Interviewer: This site on a putative phosphoglycerate mutase from Alphaproteobacteria mixes nonpolar patches with charged side chains and exposed backbone. How does a minibinder cover the former while accommodating the latter?

The target sequence: MRLILMRHGETAWNAEQRLQGQDNSLLSERGVAQVKRFRPYVKALQPARIIASDLGRTRQTVALIGHPDAPSDKRFRELDMGAWTGRRKPDLIAEQPEDYTAWRAGTFTPDRSETWLAFRARVAEGVRDWMARTEGDLLVVAHGGVIRAVCHEFLDLPPSRVVPVTPGTATILHFPGRDGRAAQLEGYNIGAVAPDVSVAD

The starting 75-residue binder: RIVKLRVPKYADNPDVKEDIEFDADDKESIEKVLNYFFGRQNKKATLKILSALTDDELKKHPLVDLKEVYEEALQ

Computed backbone of the complex, before any changes:
Amino acid sequence: MRLILMRHGETAWNAEQRLQGQDNSLLSERGVAQVKRFRPYVKALQPARIIASDLGRTRQTVALIGHPDAPSDKRFRELDMGAWTGRRKPDLIAEQPEDYTAWRAGTFTPDRSETWLAFRARVAEGVRDWMARTEGDLLVVAHGGVIRAVCHEFLDLPPSRVVPVTPGTATILHFPGRDGRAAQLEGYNIGAVAPDVSVAD
Amino acid sequence: RIVKLRVPKYADNPDVKEDIEFDADDKESIEKVLNYFFGRQNKKATLKILSALTDDELKKHPLVDLKEVYEEALQ
């Protein structure tokens, strides 16, 4: 079966380079266009099941690809970024460059943030649970951190070894069965037309 | 412009209503009210909020396509 992970379209806070975590902003005009452009690809994939995180930007995205009734699961929420929620990426890089690099690697935890380990564990639990209940391909509309956590858990690919996930793109893992074992990466950032210089997690 | 609406409180029991209000000139106000009902998968409340926005407001936040999706889903 394929696990298809779609990152939501660009949001206003992505465009402003602000870390969102479990806060939300609406999709930007560019974000709506990204999702609309990706919609025919979702249709061609014909996933047997579509789910999303319960955050507004993923709900907006899953509605725009034609599935407003798709179930929500809180285990697919973006990393709770604690004290870094709402902070601008350039400011963090300027003020705390080593902490920012370690945070991208999953080895630094801001005050009141989830640890990368706890985040990875809840995402993996959600993936295994839904895969076990799905006959065919599974689409999850989620977040950049969630996609990187899945790559870490199921492919042993740490977040320091991947570029940022582009909004409105898909990452696809192939599993020989439904037990979450022996995953292979089929693609990462599928659907990106050009590099997005303003991408923020 | 303050928008005041009476909407279904719950997705699975639309007979229970609640009063909400938001500022249609404030992007963060629109975001908060929509995010609340998105998280609860309350399609009827979501469409009612989107239908209370003017055409110019829907274009500005860009919500036109989203409103169309909810209209189709609730027919």
């Amino acid at each position: 079966m394929r696990l298809i992970l779609m990152r939501h379209g660009e949001t206003a806070w992505n465009a402003e380079q602000r870390l969102q975590g479990q806060d939300n902003s609406l999709l930007s005009e560019r974000g709506v266009a990204q999702v609309k452009r990706f919609r025919p690809y979702v249709k061609a994939l014909q996933p047997a099941r579509i789910i999303a995180s319960d955050l507004g930007r993923t709900r907006q995205t899953v509605a725009l690809i034609g599935h407003p009734d798709a179930p929500s699961d809180k285990r697919f929420r973006e990393l709770d970024m604690g004290a870094w929620t709402g902070r601008r990426k350039p400011d963090l890089i300027a003020e705390q460059p080593e902490d920012y690099t370690a945070w991208r690697a999953g080895t630094f935890t801001p005050d009141r943030s989830e640890t990368w380990l706890a985040f990875r564990a809840r995402v993996a639990e959600g993936v295994r649970d839904w895969m076990a209940r799905t006959e065919g391909d599974l689409l999850v509309v989620a977040h950049g951190g969630v996609i990187r956590a899945v790559c870490h858990e199921f492919l042993d690919l740490p977040p320091s070894r991947v570029v940022p996930v582009t909004p409105g793109t898909a990452t696809i893992l192939h599993f020989p069965g439904r037990d979450g074992r022996a995953a292979q990466l089929e693609g990462y950032n599928i659907g990106a037309v050009a590099p997005d210089v303003s991408v923020a997690d | 412009r303050i928008v005041k609406l009476r909407v279904p409180k719950y997705a699975d029991n639309p007979d229970v209503k609640e009063d909400i209000e938001f500022d249609a000139d404030d992007k963060e106000s629109i975001e908060k009210v929509l995010n609340y009902f998105f998280g609860r998968q309350n399609k009827k409340a979501t469409l009612k909020i989107l239908s209370a926005l003017t055409d110019d407001e829907l274009k500005k936040h860009p919500l036109v396509d989203l409103k169309e999706v909810y209209e189709e889903a609730l027919q």

Designer: It uses mainly its first and fourth helices. All structures here are computed, and each effect reflects a calculated assessment of the interface rather than a measurement.

Interviewer: Each step is compared with the parent, the best design so far. What does F38D do in the first helix?

Designer: It is predicted to destabilize the complex. F38 lies against target G56 and R59, whereas aspartate keeps only R59. Despite the opposite charges, no salt bridge appears, which suggests that nonpolar coverage matters more here.

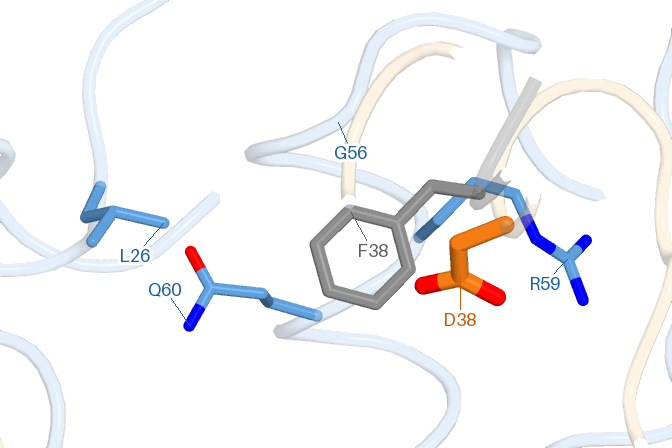
F38D, with the old side chain gray, the new one orange, and target L26, G56, R59 and Q60 blue. In every panel, a dashed line is a polar contact in that particular model; the description keeps to bonds found in a majority of the models.

Interviewer: And V69F, in the fourth helix?

Designer: The modelled interface deteriorates sharply. Valine rests on target A63 and P68, but with phenylalanine the binder has no reliable placement. The ring may be too large for that space.

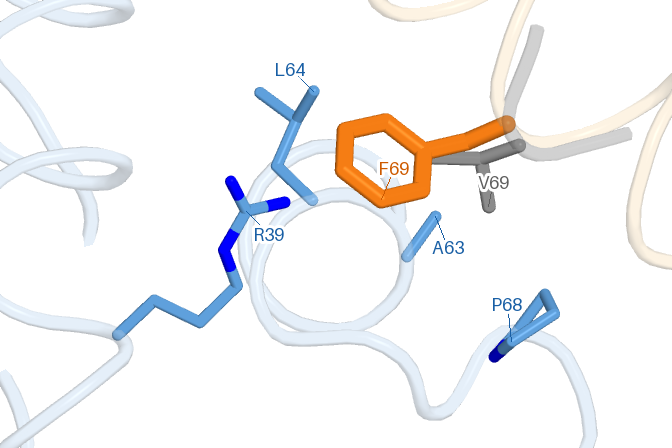
V69F beside target R39, A63, L64 and P68.

Interviewer: What about K27F, in the first helix?

Designer: Predicted binding is about the same, so the parent stays. Lysine only grazes target A12. Phenylalanine settles against target L26, but binder N35 loses its hydrogen bond to the target's G56 backbone, perhaps offsetting the gain.

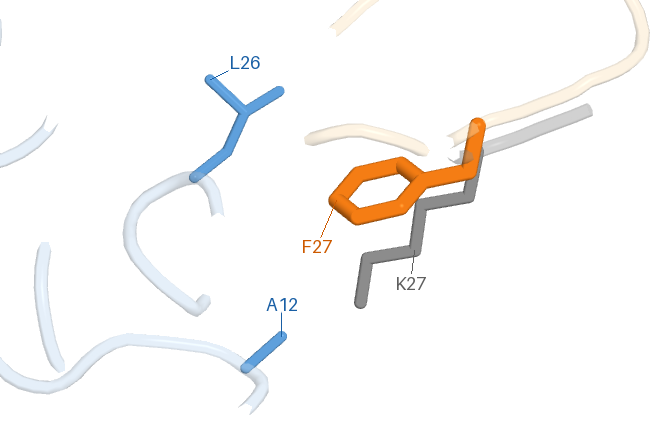
K27F with target A12 and L26.

Interviewer: How does Y70Q fare in the fourth helix?

Designer: It is strongly disfavored by the calculation. Tyrosine covers target A63 and P68, and the variant has no dependable docking arrangement. Glutamine probably cannot replace the ring's broad surface.

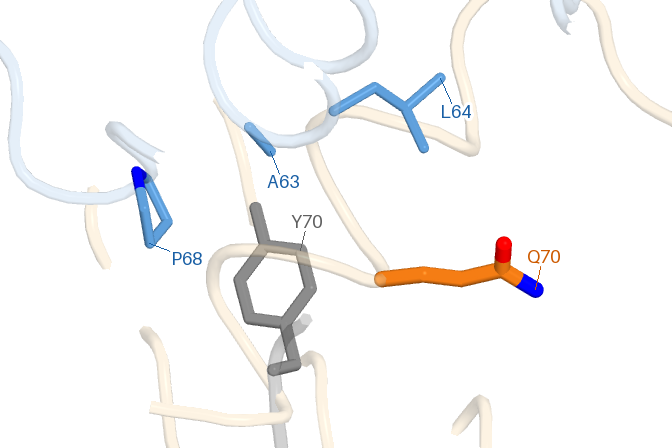
Y70Q overlaid on the parent's pose, near target A63, L64 and P68.

Interviewer: Back at position 69, what does V69T do?

Designer: The calculation shows no real preference, and valine stays. Threonine keeps the contacts with target A63 and P68, although binder N35 loses its bond to target G56. Both side chains are small and branched, so shape seems more important than strict hydrophobicity.

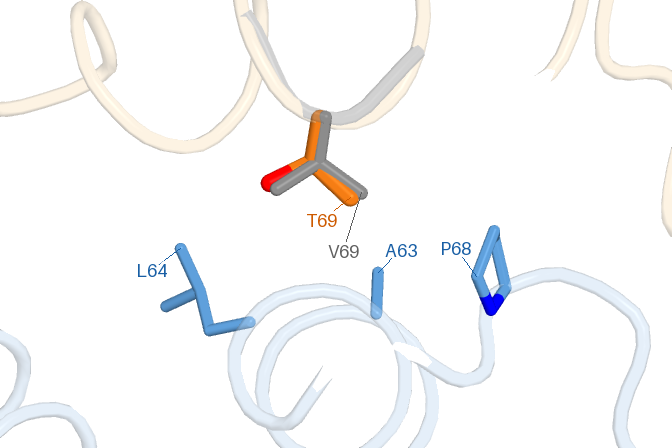
V69T against target A63, L64 and P68.

Interviewer: And L66K, on the same helix?

Designer: Predicted binding is far weaker. Leucine sits against target Q60 and L64, while lysine leaves the binder's position uncertain. The cost of partly burying a charge is a plausible cause.

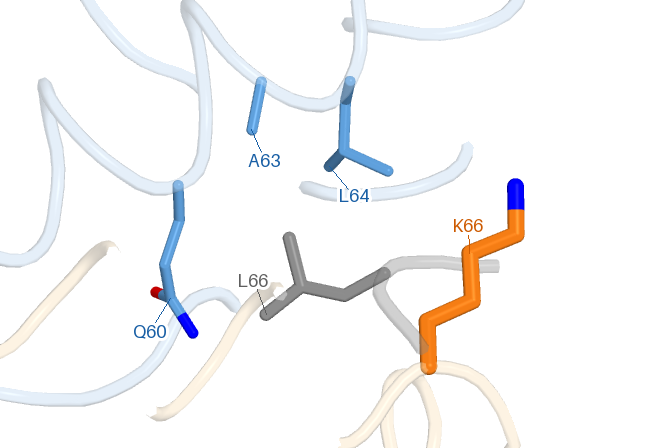
L66K with target Q60, A63 and L64.

Interviewer: What happens with Y70R?

Designer: This substitution is predicted to destabilize the complex severely. No convincing arrangement replaces tyrosine's fit over target A63 and P68. Like glutamine, arginine is flexible and polar, apparently a poor match for this patch.

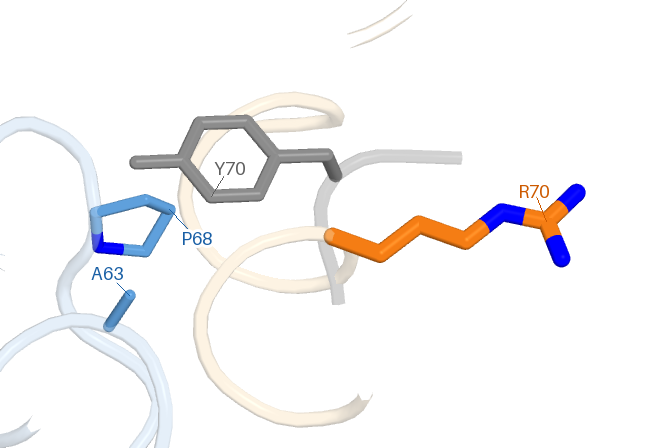
Y70R superimposed on the parent's pose, beside target A63 and P68.

Interviewer: How about E31A, in the first helix?

Designer: The modelled interface improves, making this the parent. Alanine retains contact with target S25 and L26 but gives up glutamate's hydrogen bond to the L26 backbone. Binder E28 gains a salt bridge with target R18, and binder N35 nestles against target G56. A smaller, uncharged residue may let the helix settle better.

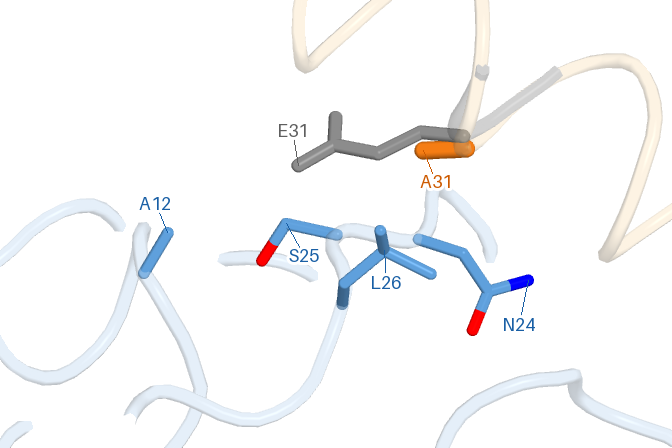
E31A among target A12, N24, S25 and L26.

Interviewer: What does K27A do on that parent?

Designer: It is favored by the calculation and carried forward. Lysine skims target A12 and L26, and alanine skims only L26, so the contacts do not explain the gain.

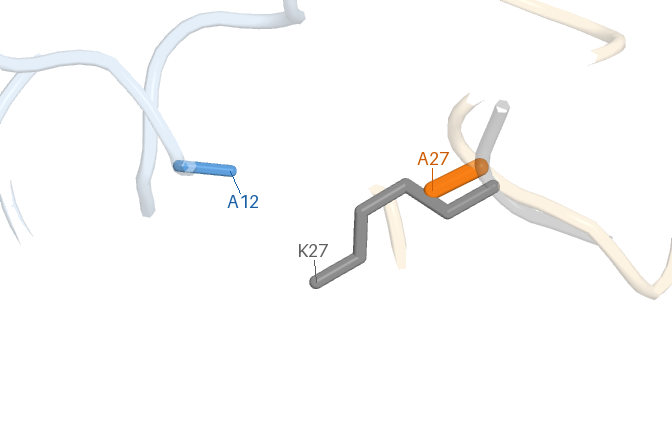
K27A near target A12.

Interviewer: And P62A, in the loop before the fourth helix?

Designer: Predicted binding is stronger, and the substitution is kept. Proline contacts target S28 and E29. Alanine keeps only E29, while binder V69 now reaches target L64. Removing proline's backbone constraint may help the neighboring helix adjust.

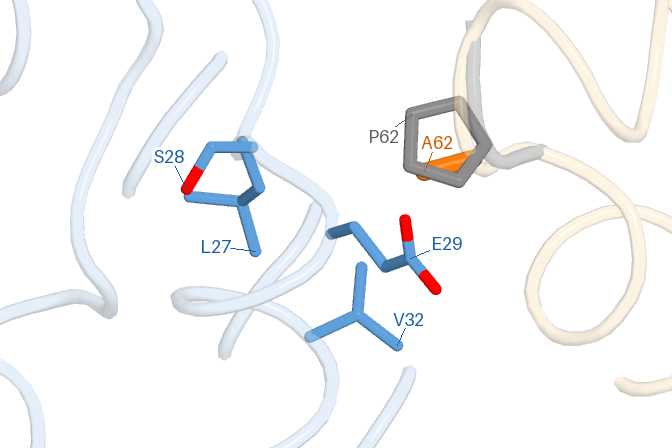
P62A with target L27, S28, E29 and V32.

Interviewer: What comes of N35D, in the first helix?

Designer: Predicted stability hardly changes, so asparagine remains. Both residues lie against target N24, and aspartate hydrogen-bonds to it instead of the target's G56 backbone. Binder D65 gains contact with target V32, but the losses include binder E28's salt bridge with target R18. These shifts may roughly cancel.

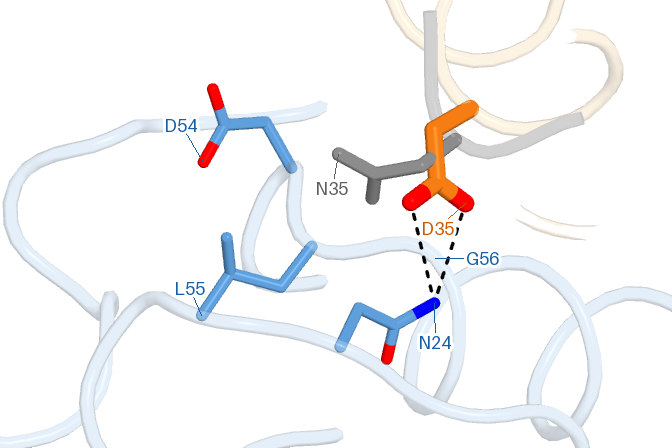
N35D beside target N24, D54, L55 and G56.

Interviewer: How does L66K behave now that the parent carries K27A+E31A+P62A?

Designer: The calculation again disfavors it heavily. Leucine leans on target Q60 in this parent, and the lysine variant cannot be placed with confidence. The same result in both backgrounds supports a need for nonpolar character here.

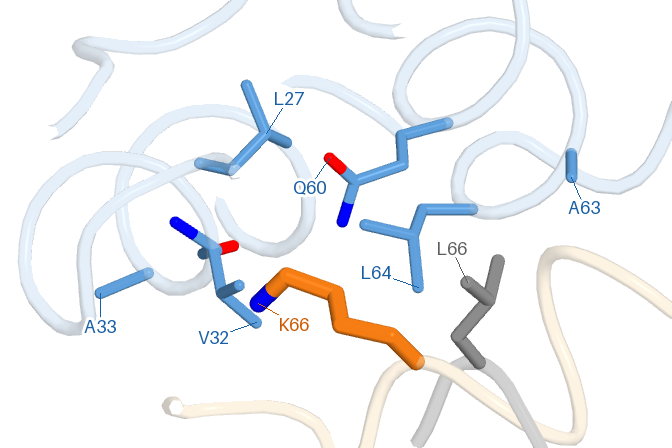
L66K laid onto the parent's pose, with target L27, V32, A33, Q60, A63 and L64.

Interviewer: What about Q41G, in the loop after the first helix?

Designer: Predicted binding is essentially unchanged, and the parent stands. Glutamine touches target R59 and hydrogen-bonds to the target's A70 backbone, whereas glycine makes no persistent contact. Those interactions apparently bring little net benefit, perhaps because water can satisfy the same polar groups.

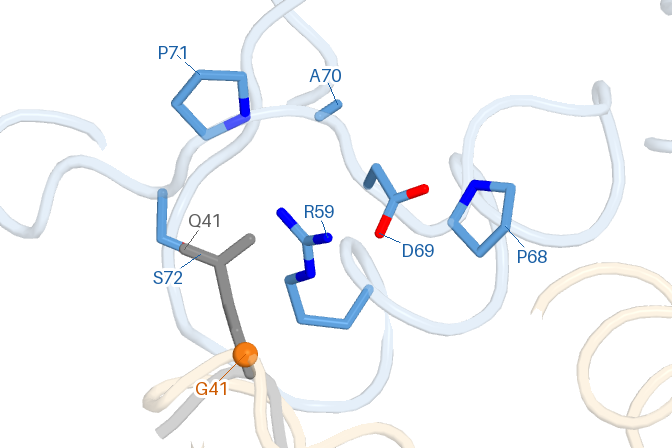
Q41G with target R59, P68, D69, A70, P71 and S72.

Interviewer: And F38L?

Designer: This step is predicted to stabilize the complex and becomes the parent. Phenylalanine contacts target G56, R59 and Q60, and leucine keeps the latter two. Binder N35 now rests against G56, trading its hydrogen bond to that backbone for one to target Q60. Unlike aspartate, leucine preserves a nonpolar surface, and it may leave its neighbor more room than the ring does.

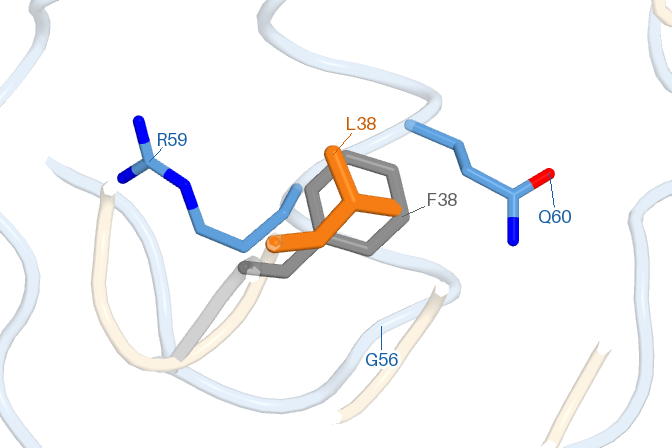
F38L against target G56, R59 and Q60.

Interviewer: What does H61E do in the third helix?

Designer: The calculation rates it about level with the parent, so histidine stays. Either residue only brushes target L26 and L27. Binder E28 and N35 lose hydrogen bonds to target W13 and Q60, respectively, and binder A31 loses contact with target S25. That cautions against crediting any one of these interactions too heavily.

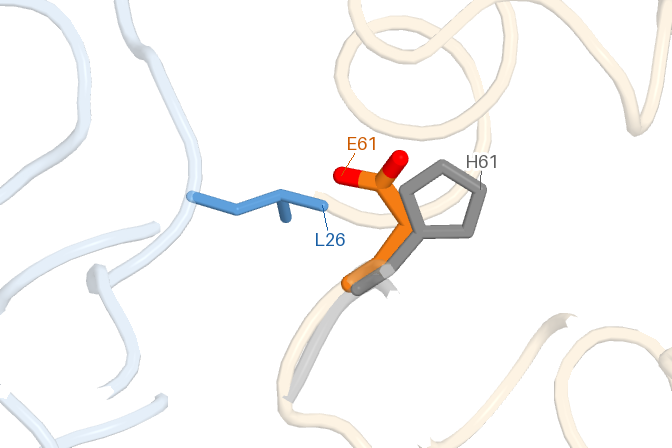
H61E near target L26.

Interviewer: Which design ranks highest overall?

Designer: The one carrying K27A+E31A+F38L+P62A. Its predicted binding is far stronger than the starting design's, and its interface is modelled with confidence.

Its sequence: RIVKLRVPKYADNPDVKEDIEFDADDAESIAKVLNYFLGRQNKKATLKILSALTDDELKKHALVDLKEVYEEALQ

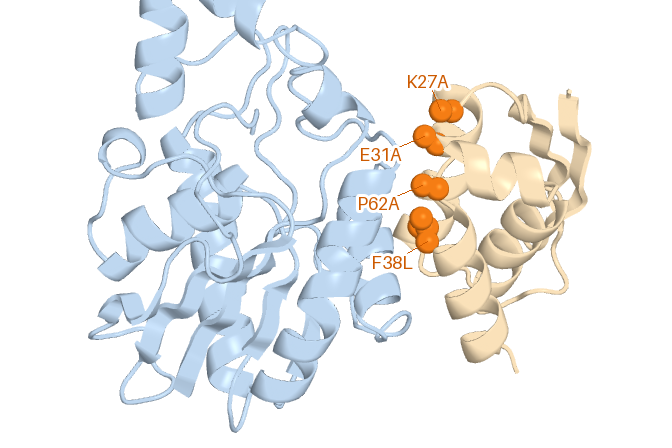
The whole final complex, with the target pale blue, the binder pale orange, and side chains that differ from the start as orange spheres.

Interviewer: So what does this target want from a binder?

Designer: The predictions favor a closely fitting fourth helix over target Q60, A63, L64 and P68. That means nonpolar leucine at binder position 66, a small branched residue at 69 and tyrosine's ring at 70. On the first helix, they favor leucine at 38 against target R59 and Q60, and alanine at 31 against target S25 and L26. Alanine is also preferred at binder positions 27 and 62.

Around this core, binder E28, K43 and D65 form modelled salt bridges with target R18, D69 and K36, respectively, though no substitution tests them directly. Binder positions 35, 41 and 61 tolerate the changes tried. The predictions argue against aspartate at 38, lysine at 66, a bulky ring at 69 and flexible polar side chains at 70.